The target is a DUF3293 domain-containing protein from Burkholderiales.

Target sequence: MRIDVRNPALAELYKAFGAETCVFITACNPNGVLLSDGENLKLQEQLLRELGVRSLDYLPGEGKHPTGNWPGEPSFLVFGLSLEAAKTLGRRFHQNAVVWCGSDAIPQLLILR

Starting antibody Fv, numbered sequentially along each chain (H: heavy, L: light; target residues have no prefix): VH: EVKLHQSGAELVNPGASVKISCKAPGYTYDYGFTEWVKQRPGHGLEWIGEINDDYGYANYNEKFKDKATFTADTSSNTAYMQLSSLTSDDSAVYYCAKLGFQYWGQGTTVTVSS VL: DIELTQSPSSMYASLGERVTITCKASQDLDNYLNWFQQKPGKSPKTLIYHANKLADGVPSRFSGSGSGQDYSLIISSLEFEDMGIYYCLQDVALPFTFGGGTKLELK

A model of the two together, with the target as the first chain:
């Protein structure tokens, strides 16, 4: 998924999940500080529980830079969150940014700090 | 049935500090965030903020940022809220909650005397 | 901050009556609206989450409706144990905020 580029695969996923929005989000490495895999797994479990409370659909994924110069972070592609709810979820887990996509299937990097 | 257990009532002098505890069972309910809520007669309910119990990072309501400080002890499944520089406006019942406000503590009454 | 305005602030109702309590938001909540009941001397209890989903163990006479900025809690047939204060809470934006409450008393 590339920022500011229409992603037709997302449009197909919207149909599959009956959604018009998605957010690519992680709980790993709050404030951009690298944690161990065990610590990040626990944070990811907490994020999943927040999604489950709202009965949200998601797909597992991994966040990577286009150049590949940063280790991947386990992440989730979450469907059905509003823009405001997606920002709040990222802020609660002290994430610097999330990737949000509306119905136009054009991903946007949302800076949360 | 799961319940959060808060520390007992406090009677304190103005300008003092108080620390309220909130203990959760150590199995299905130690997930992430402990929420803190203030209730005064005539002022309803106010969200003070939350803390991630495992890593200690917090999100404060700006209104309470200089009043409340959250900590947590994962080994005892206990979250804490410290209230500082107490005034009569801080006299209230304080609640903790977990799992998106699904489980609540019984409340801790703080009374600030003169 | 998102303001939640509850109406009425208090009311009397008879056993068996249908009761409706409203919560109006200053902006769209996208169904991130929860309802709580608080009986005298007790902590709040979750009734409804995500606008219209009934919490576990809550009687089916309680329901939630609405969308956008306008939400309602409905008690289809009032029972004696339903007296207390009802609050709405939005969890779409930080800081989370509560409505002012609605006191429900038996006529």
């Amino acid at each position: 998924m590339r920022i500011d580029v229409r992603n037709p695969a997302l449009a197909e996923l919207y149909k599959a999940f009956g959604a018009e929005t998605c957010v690519f989000i992680t709980a790993c490495n709050p404030n951009g500080v690298l944690l161990s895999d065990g610590e990040n797994l626990k944070l990811q479990e907490q994020l999943l529980r927040e999604l489950g409370v709202r009965s949200l659909d998601y797909l597992p994924g991994e966040g990577k830079h286009p150049t590949g110069n940063w280790p991947g972070e386990p992440s989730f592609l979450v469907f059905g969150l509003s823009l405001e709810a997606a920002k709040t979820l990222g802020r609660r887990f002290h994430q610097n940014a999330v990737v949000w996509c509306g119905s136009d299937a054009i991903p946007q990097l949302l800076i949360l700090r | 049935e799961v319940k959060l257990h808060q520390s007992g009532a406090e009677l304190v002098n103005p300008g003092a500090s108080v620390k309220i505890s909130c203990k959760a069972p150590g199995y299905t309910y130690d997930y992430g965030f402990t929420e803190w809520v203030k209730q005064r007669p005539g002022h309803g309910l106010e969200w003070i903020g939350e803390i991630n119990d495992d890593y200690g990072y917090a999100n404060y309501n700006e209104k309470f940022k200089d009043k409340a400080t959250f900590t947590a002890d994962t080994s005892s499944n206990t979250a804490y809220m410290q209230l500082s520089s107490l005034t009569s406006d801080d006299s209230a019942v304080y609640y903790c909650a977990k799992l998106g406000f699904q489980y609540w503590g019984q409340g801790t009454t703080v009374t600030v005397s003169s | 901050d998102i303001e939640l305005t509850q109406s009425p602030s208090s009311m009397y109702a008879s056993l068996g009556e249908r009761v409706t309590i409203t919560c109006k938001a200053s902006q769209d909540l996208d169904n991130y609206l929860n309802w709580f009941q608080q009986k005298p001397g007790k902590s709040p209890k979750t009734l409804i989450y995500h606008a219209n989903k009934l919490a576990d163990g809550v009687p089916s006479r309680f329901s939630g409706s609405g969308s956008g900025q306008d939400y309602s809690l409905i008690i289809s047939s009032l029972e004696f144990e339903d007296m207390g204060i009802y609050y709405c809470l939005q969890d779409v934006a930080l800081p989370f905020t509560f409505g002012g409450g609605t006191k429900l008393e038996l006529k």

All structures and binding outcomes here are computed predictions, not measurements.

## Mutant 1

H:F33I/L:D91L is predicted to bind worse than the starting design, which remains the template. In CDR-H1, the ring of H:F33 lies against R92 and F93, whereas isoleucine only grazes R92. In CDR-L3, leucine cannot keep the salt bridge from L:D91 to R54. Either loss could contribute.

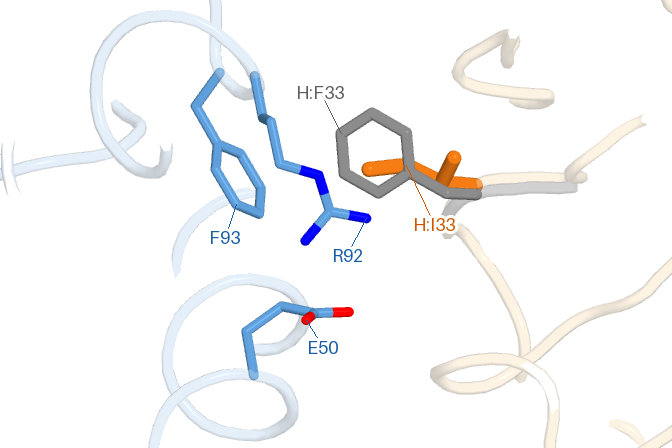
H:F33I near target E50, R92 and F93, with the old side chain gray, the new one orange and target residues blue. The close-ups each come from a single predicted structure, whose polar contacts are dashed; the text counts only contacts that most of the models share.

## Mutant 2

H:Y57L/H:N59Y ranks level with the template and is set aside. Leucine preserves the packing of CDR-H2 position 57 against P30 and H94, so a ring seems unnecessary there. H:Y59 gives up the asparagine's hydrogen bonds to H94 and the R92 backbone, at no evident net cost.

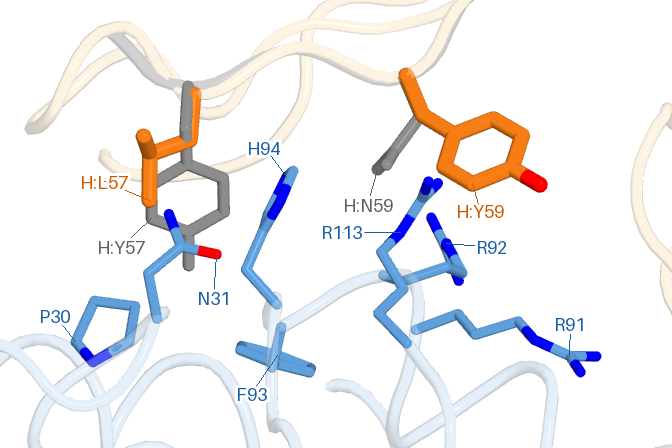
H:Y57L/H:N59Y with target P30, R91, R92, F93 and H94.

## Mutant 3

H:F33I/L:L94F leaves predicted binding about the same and is not kept. H:I33 again loses the packing on R92 and F93. In CDR-L3, the larger L:F94 retains leucine's contacts with T88 and R92 and also reaches R91, which may compensate.

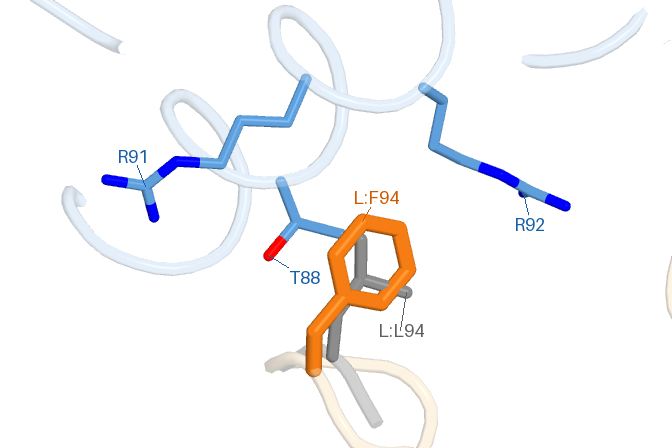
L:L94F beside target T88, R91 and R92.

## Mutant 4

H:G100N is predicted to bind more tightly and becomes the template. Glycine at this CDR-H3 position makes no lasting contact, while asparagine hydrogen-bonds to target E50. Since the mutation stands alone, the gain belongs to it, probably because the amide offers a donor to the carboxylate.

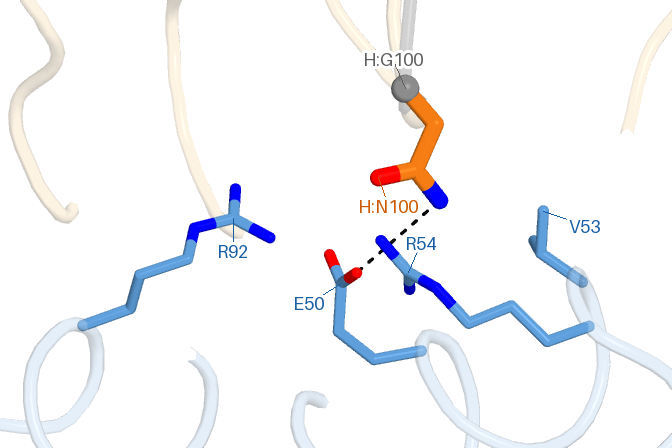
H:G100N with target E50, V53, R54 and R92.

## Mutant 5

H:N52R/H:Q102L ranks lower, so the template stays. In CDR-H2, arginine keeps the hydrogen bond to Q46 and adds packing on F93, but H:Y57 loses contact with F93, H:Y55 with L35, and L:Y32 with R54. The long side chain may disturb its neighbors. CDR-H3 position 102 makes no steady contact in either form, though an indirect effect is possible.

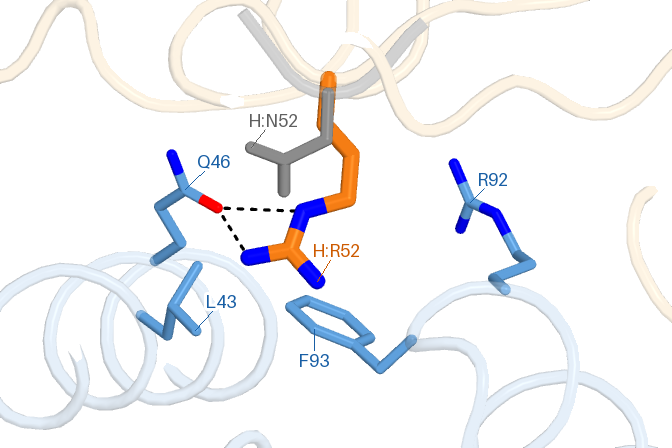
H:N52R among target L43, Q46, R92 and F93.

## Mutant 6

For H:D30G/L:Y32F the predicted effect is neutral, and neither mutation is retained. Glycine removes a salt bridge between CDR-H1 and R49. In CDR-L1, phenylalanine still rests on R54 and A85 and also meets L81, suggesting that the ring matters more than the tyrosine hydroxyl.

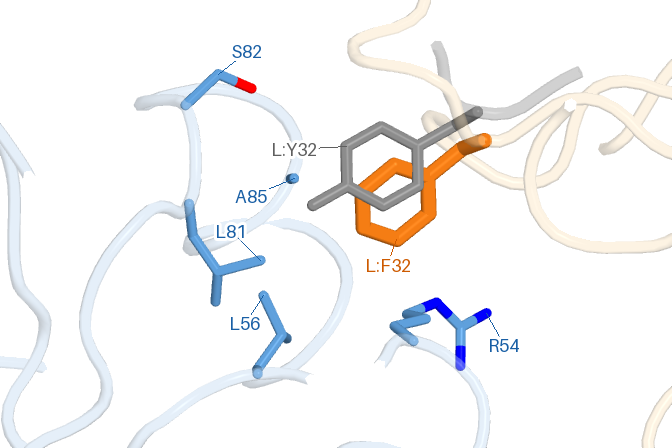
L:Y32F with target R54, L81 and A85.

## Mutant 7

H:Y31D/L:V92I is predicted to bind better and is carried forward. In CDR-L3, the longer isoleucine extends the packing from A85 to E84 and keeps the backbone hydrogen bond to T88. In CDR-H1, tyrosine only brushes Q46; aspartate also makes little contact but brings a negative charge near R49. L:H50 gains a hydrogen bond to R54 as well. The benefit cannot be assigned to either mutation alone.

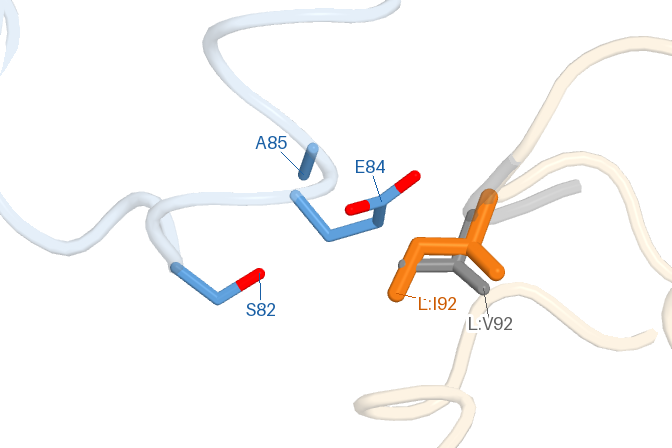
L:V92I next to target S82, E84 and A85.

## Mutant 8

The predicted effect of L:Y49N is negative, and the template is unchanged. This framework tyrosine covers the hydrophobic V53, a contact that the smaller, polar asparagine loses. The hydrogen bonds from L:H50 to R54 and L:K53 to S55 also disappear, so the ring may help position CDR-L2.

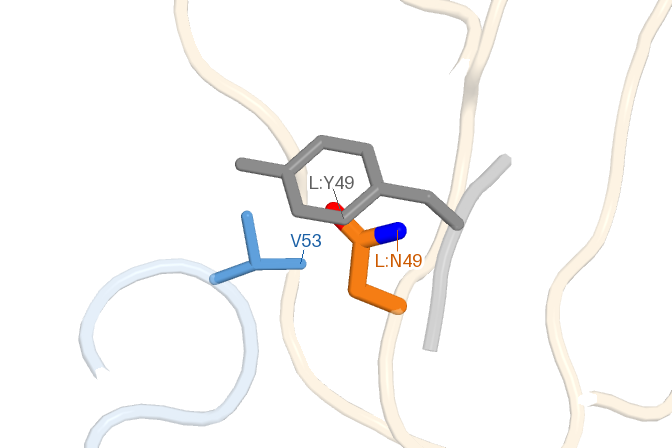
L:Y49N opposite target V53.

## Mutant 9

H:F33Y/L:Y32T is predicted to bind far worse and is discarded. The template's rings at these positions meet R92 and F93, and R54 and A85, respectively. An added hydroxyl might crowd the first site, and threonine might underfill the second. The mutant has no reliable modelled arrangement, however, so contacts cannot settle the cause.

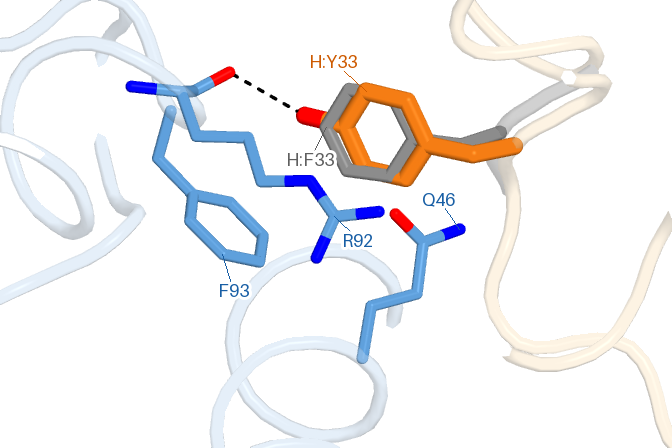
H:F33Y with target Q46, R92 and F93.

## Mutant 10

H:F33L/L:F96Y is predicted to bind more weakly, leaving the template in place. Like isoleucine, leucine at H:33 makes only glancing contact where phenylalanine packs on R92 and F93. In CDR-L3, L:Y96 keeps its packing on R92 and adds a hydrogen bond to it. Losing the flat ring at H:33 is the more visible cost, although the tyrosine may contribute.

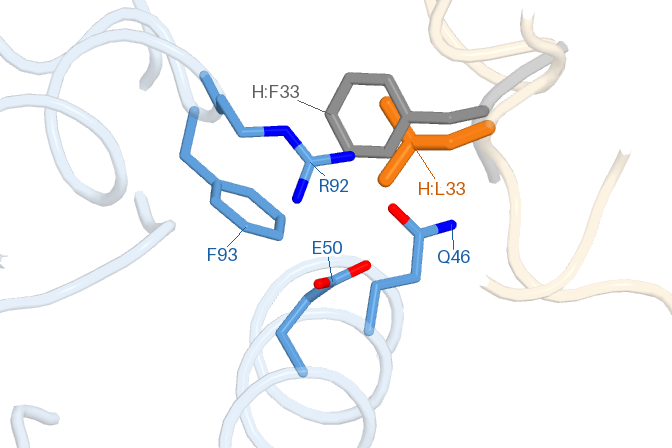
H:F33L near target E50, R92 and F93.

## Mutant 11

H:E50T/L:D30E ranks far lower and is dropped. Short, neutral threonine removes the salt bridge from CDR-H2 to R92, and H:N59, L:L94 and L:F96 also lose their contacts with that arginine. In CDR-L1, glutamate merely exchanges packing on S82 for a hydrogen bond. Disruption around R92 is the likelier cause.

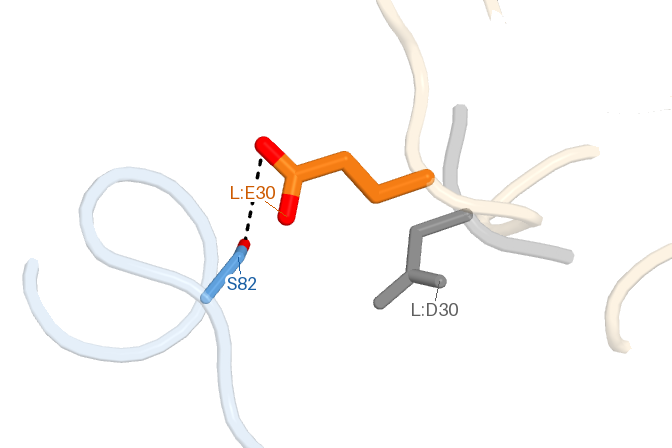
L:D30E beside target S82.

## Mutant 12

H:D54N/L:I92L makes no appreciable difference to predicted binding and is not adopted. Leucine reproduces isoleucine's contacts with E84, A85 and T88. In CDR-H2, asparagine still lies against K42 but loses the salt bridge to it and the hydrogen bond to Q46, which suggests that these interactions contribute little here.

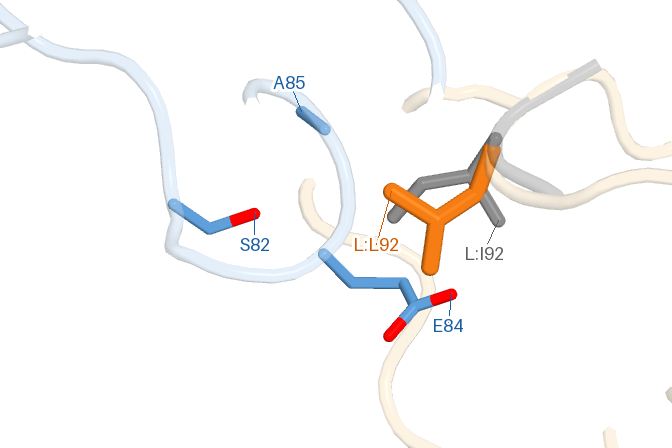
L:I92L with target S82, E84 and A85.

## Mutant 13

With H:Y55A/H:Y57M the predicted effect is positive, and this mutant becomes the template. H:Y55 lies on P30 and L35, whereas alanine contacts L43. Flexible methionine keeps the packing of H:57 on P30, F93 and H94, and H:D31 now forms a salt bridge with R49. Removing the bulky rings may let the heavy-chain loops settle more favorably, but the two mutations are not tested separately.

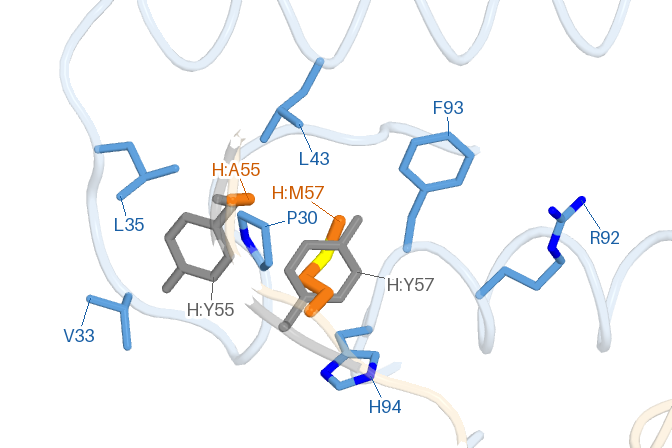
H:Y55A/H:Y57M with target P30, L35, L43, F93 and H94.

## Mutant 14

L:H50V ranks about the same, so histidine stays. Valine at this CDR-L2 position still packs against R54 but cannot hydrogen-bond through its side chain. New hydrogen bonds, from the L:N31 backbone to R54 and from L:K53 to the V53 backbone, may make up the difference.

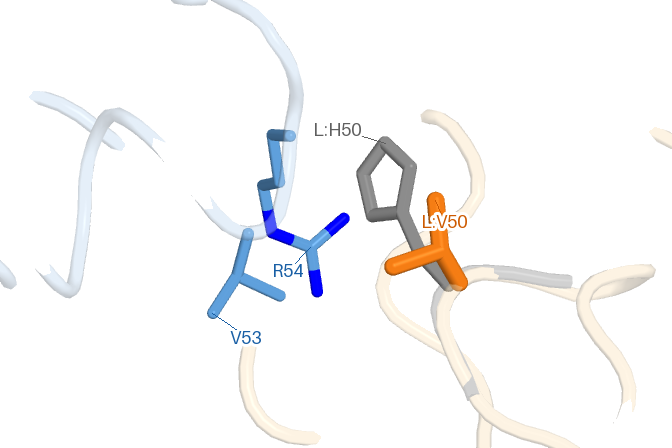
L:H50V near target V53 and R54.

## Mutant 15

H:L99D/L:D91L is predicted to bind about as well as the template and is not kept. In CDR-H3, aspartate replaces leucine's packing on R49 with a salt bridge, while H:D31 loses its own bridge to R49 and sits near the like-charged target E50. L:L91 again forfeits the salt bridge to R54. Either the changes offset each other or that bridge is less important than mutant 1 might suggest.

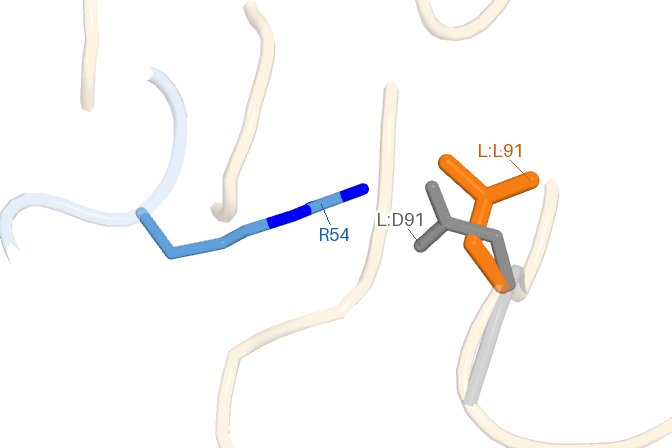
L:D91L opposite target R54.

## The final design

The best design is mutant 13, which carries H:Y31D/H:Y55A/H:Y57M/H:G100N/L:V92I. It is predicted to bind far better than the starting design, and its interface is modelled with confidence.

Final sequence: VH: EVKLHQSGAELVNPGASVKISCKAPGYTYDDGFTEWVKQRPGHGLEWIGEINDDAGMANYNEKFKDKATFTADTSSNTAYMQLSSLTSDDSAVYYCAKLNFQYWGQGTTVTVSS VL: DIELTQSPSSMYASLGERVTITCKASQDLDNYLNWFQQKPGKSPKTLIYHANKLADGVPSRFSGSGSGQDYSLIISSLEFEDMGIYYCLQDIALPFTFGGGTKLELK

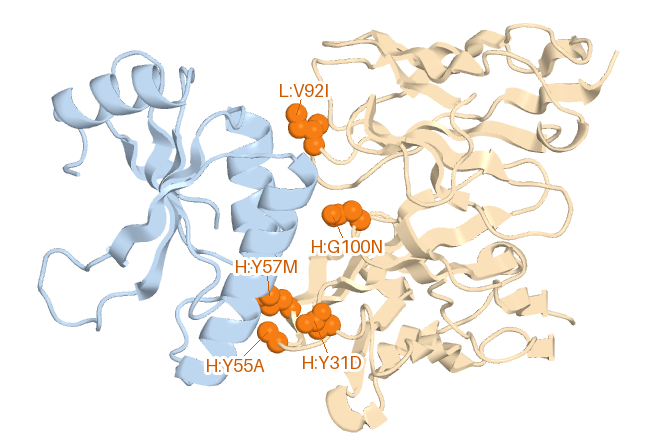
The whole final complex, with the target pale blue, the binder pale orange and side chains that differ from the start as orange spheres.

## What the target wants

The predictions favor a binder that surrounds R92 with acids, H:E35 and H:E50, and with hydrophobic side chains, H:F33, L:L94 and L:F96. Along the helix from Q46 to R54, they favor a hydrogen-bond donor at H:100 for target E50 and a ring at L:49 over V53. These are the two preferences best supported by single mutations. The final design also meets R49 with an acid at H:31 and R54 with a ring at L:32 and an acid at L:91, though the last can be lost without net cost in one pairing.

Elsewhere, the predictions favor isoleucine or leucine at L:92 against E84 and A85, and a small residue at H:55 together with methionine at H:57 against P30, F93 and H94. The polar contacts of H:54, H:59 and L:50 appear more negotiable.

The clearest change to avoid is replacing the L:49 ring with a small polar residue. Paired mutations also argue against removing the H:50 charge, putting threonine at L:32 or arginine at H:52, and replacing H:F33, for which no substitute appears in a higher-ranking mutant.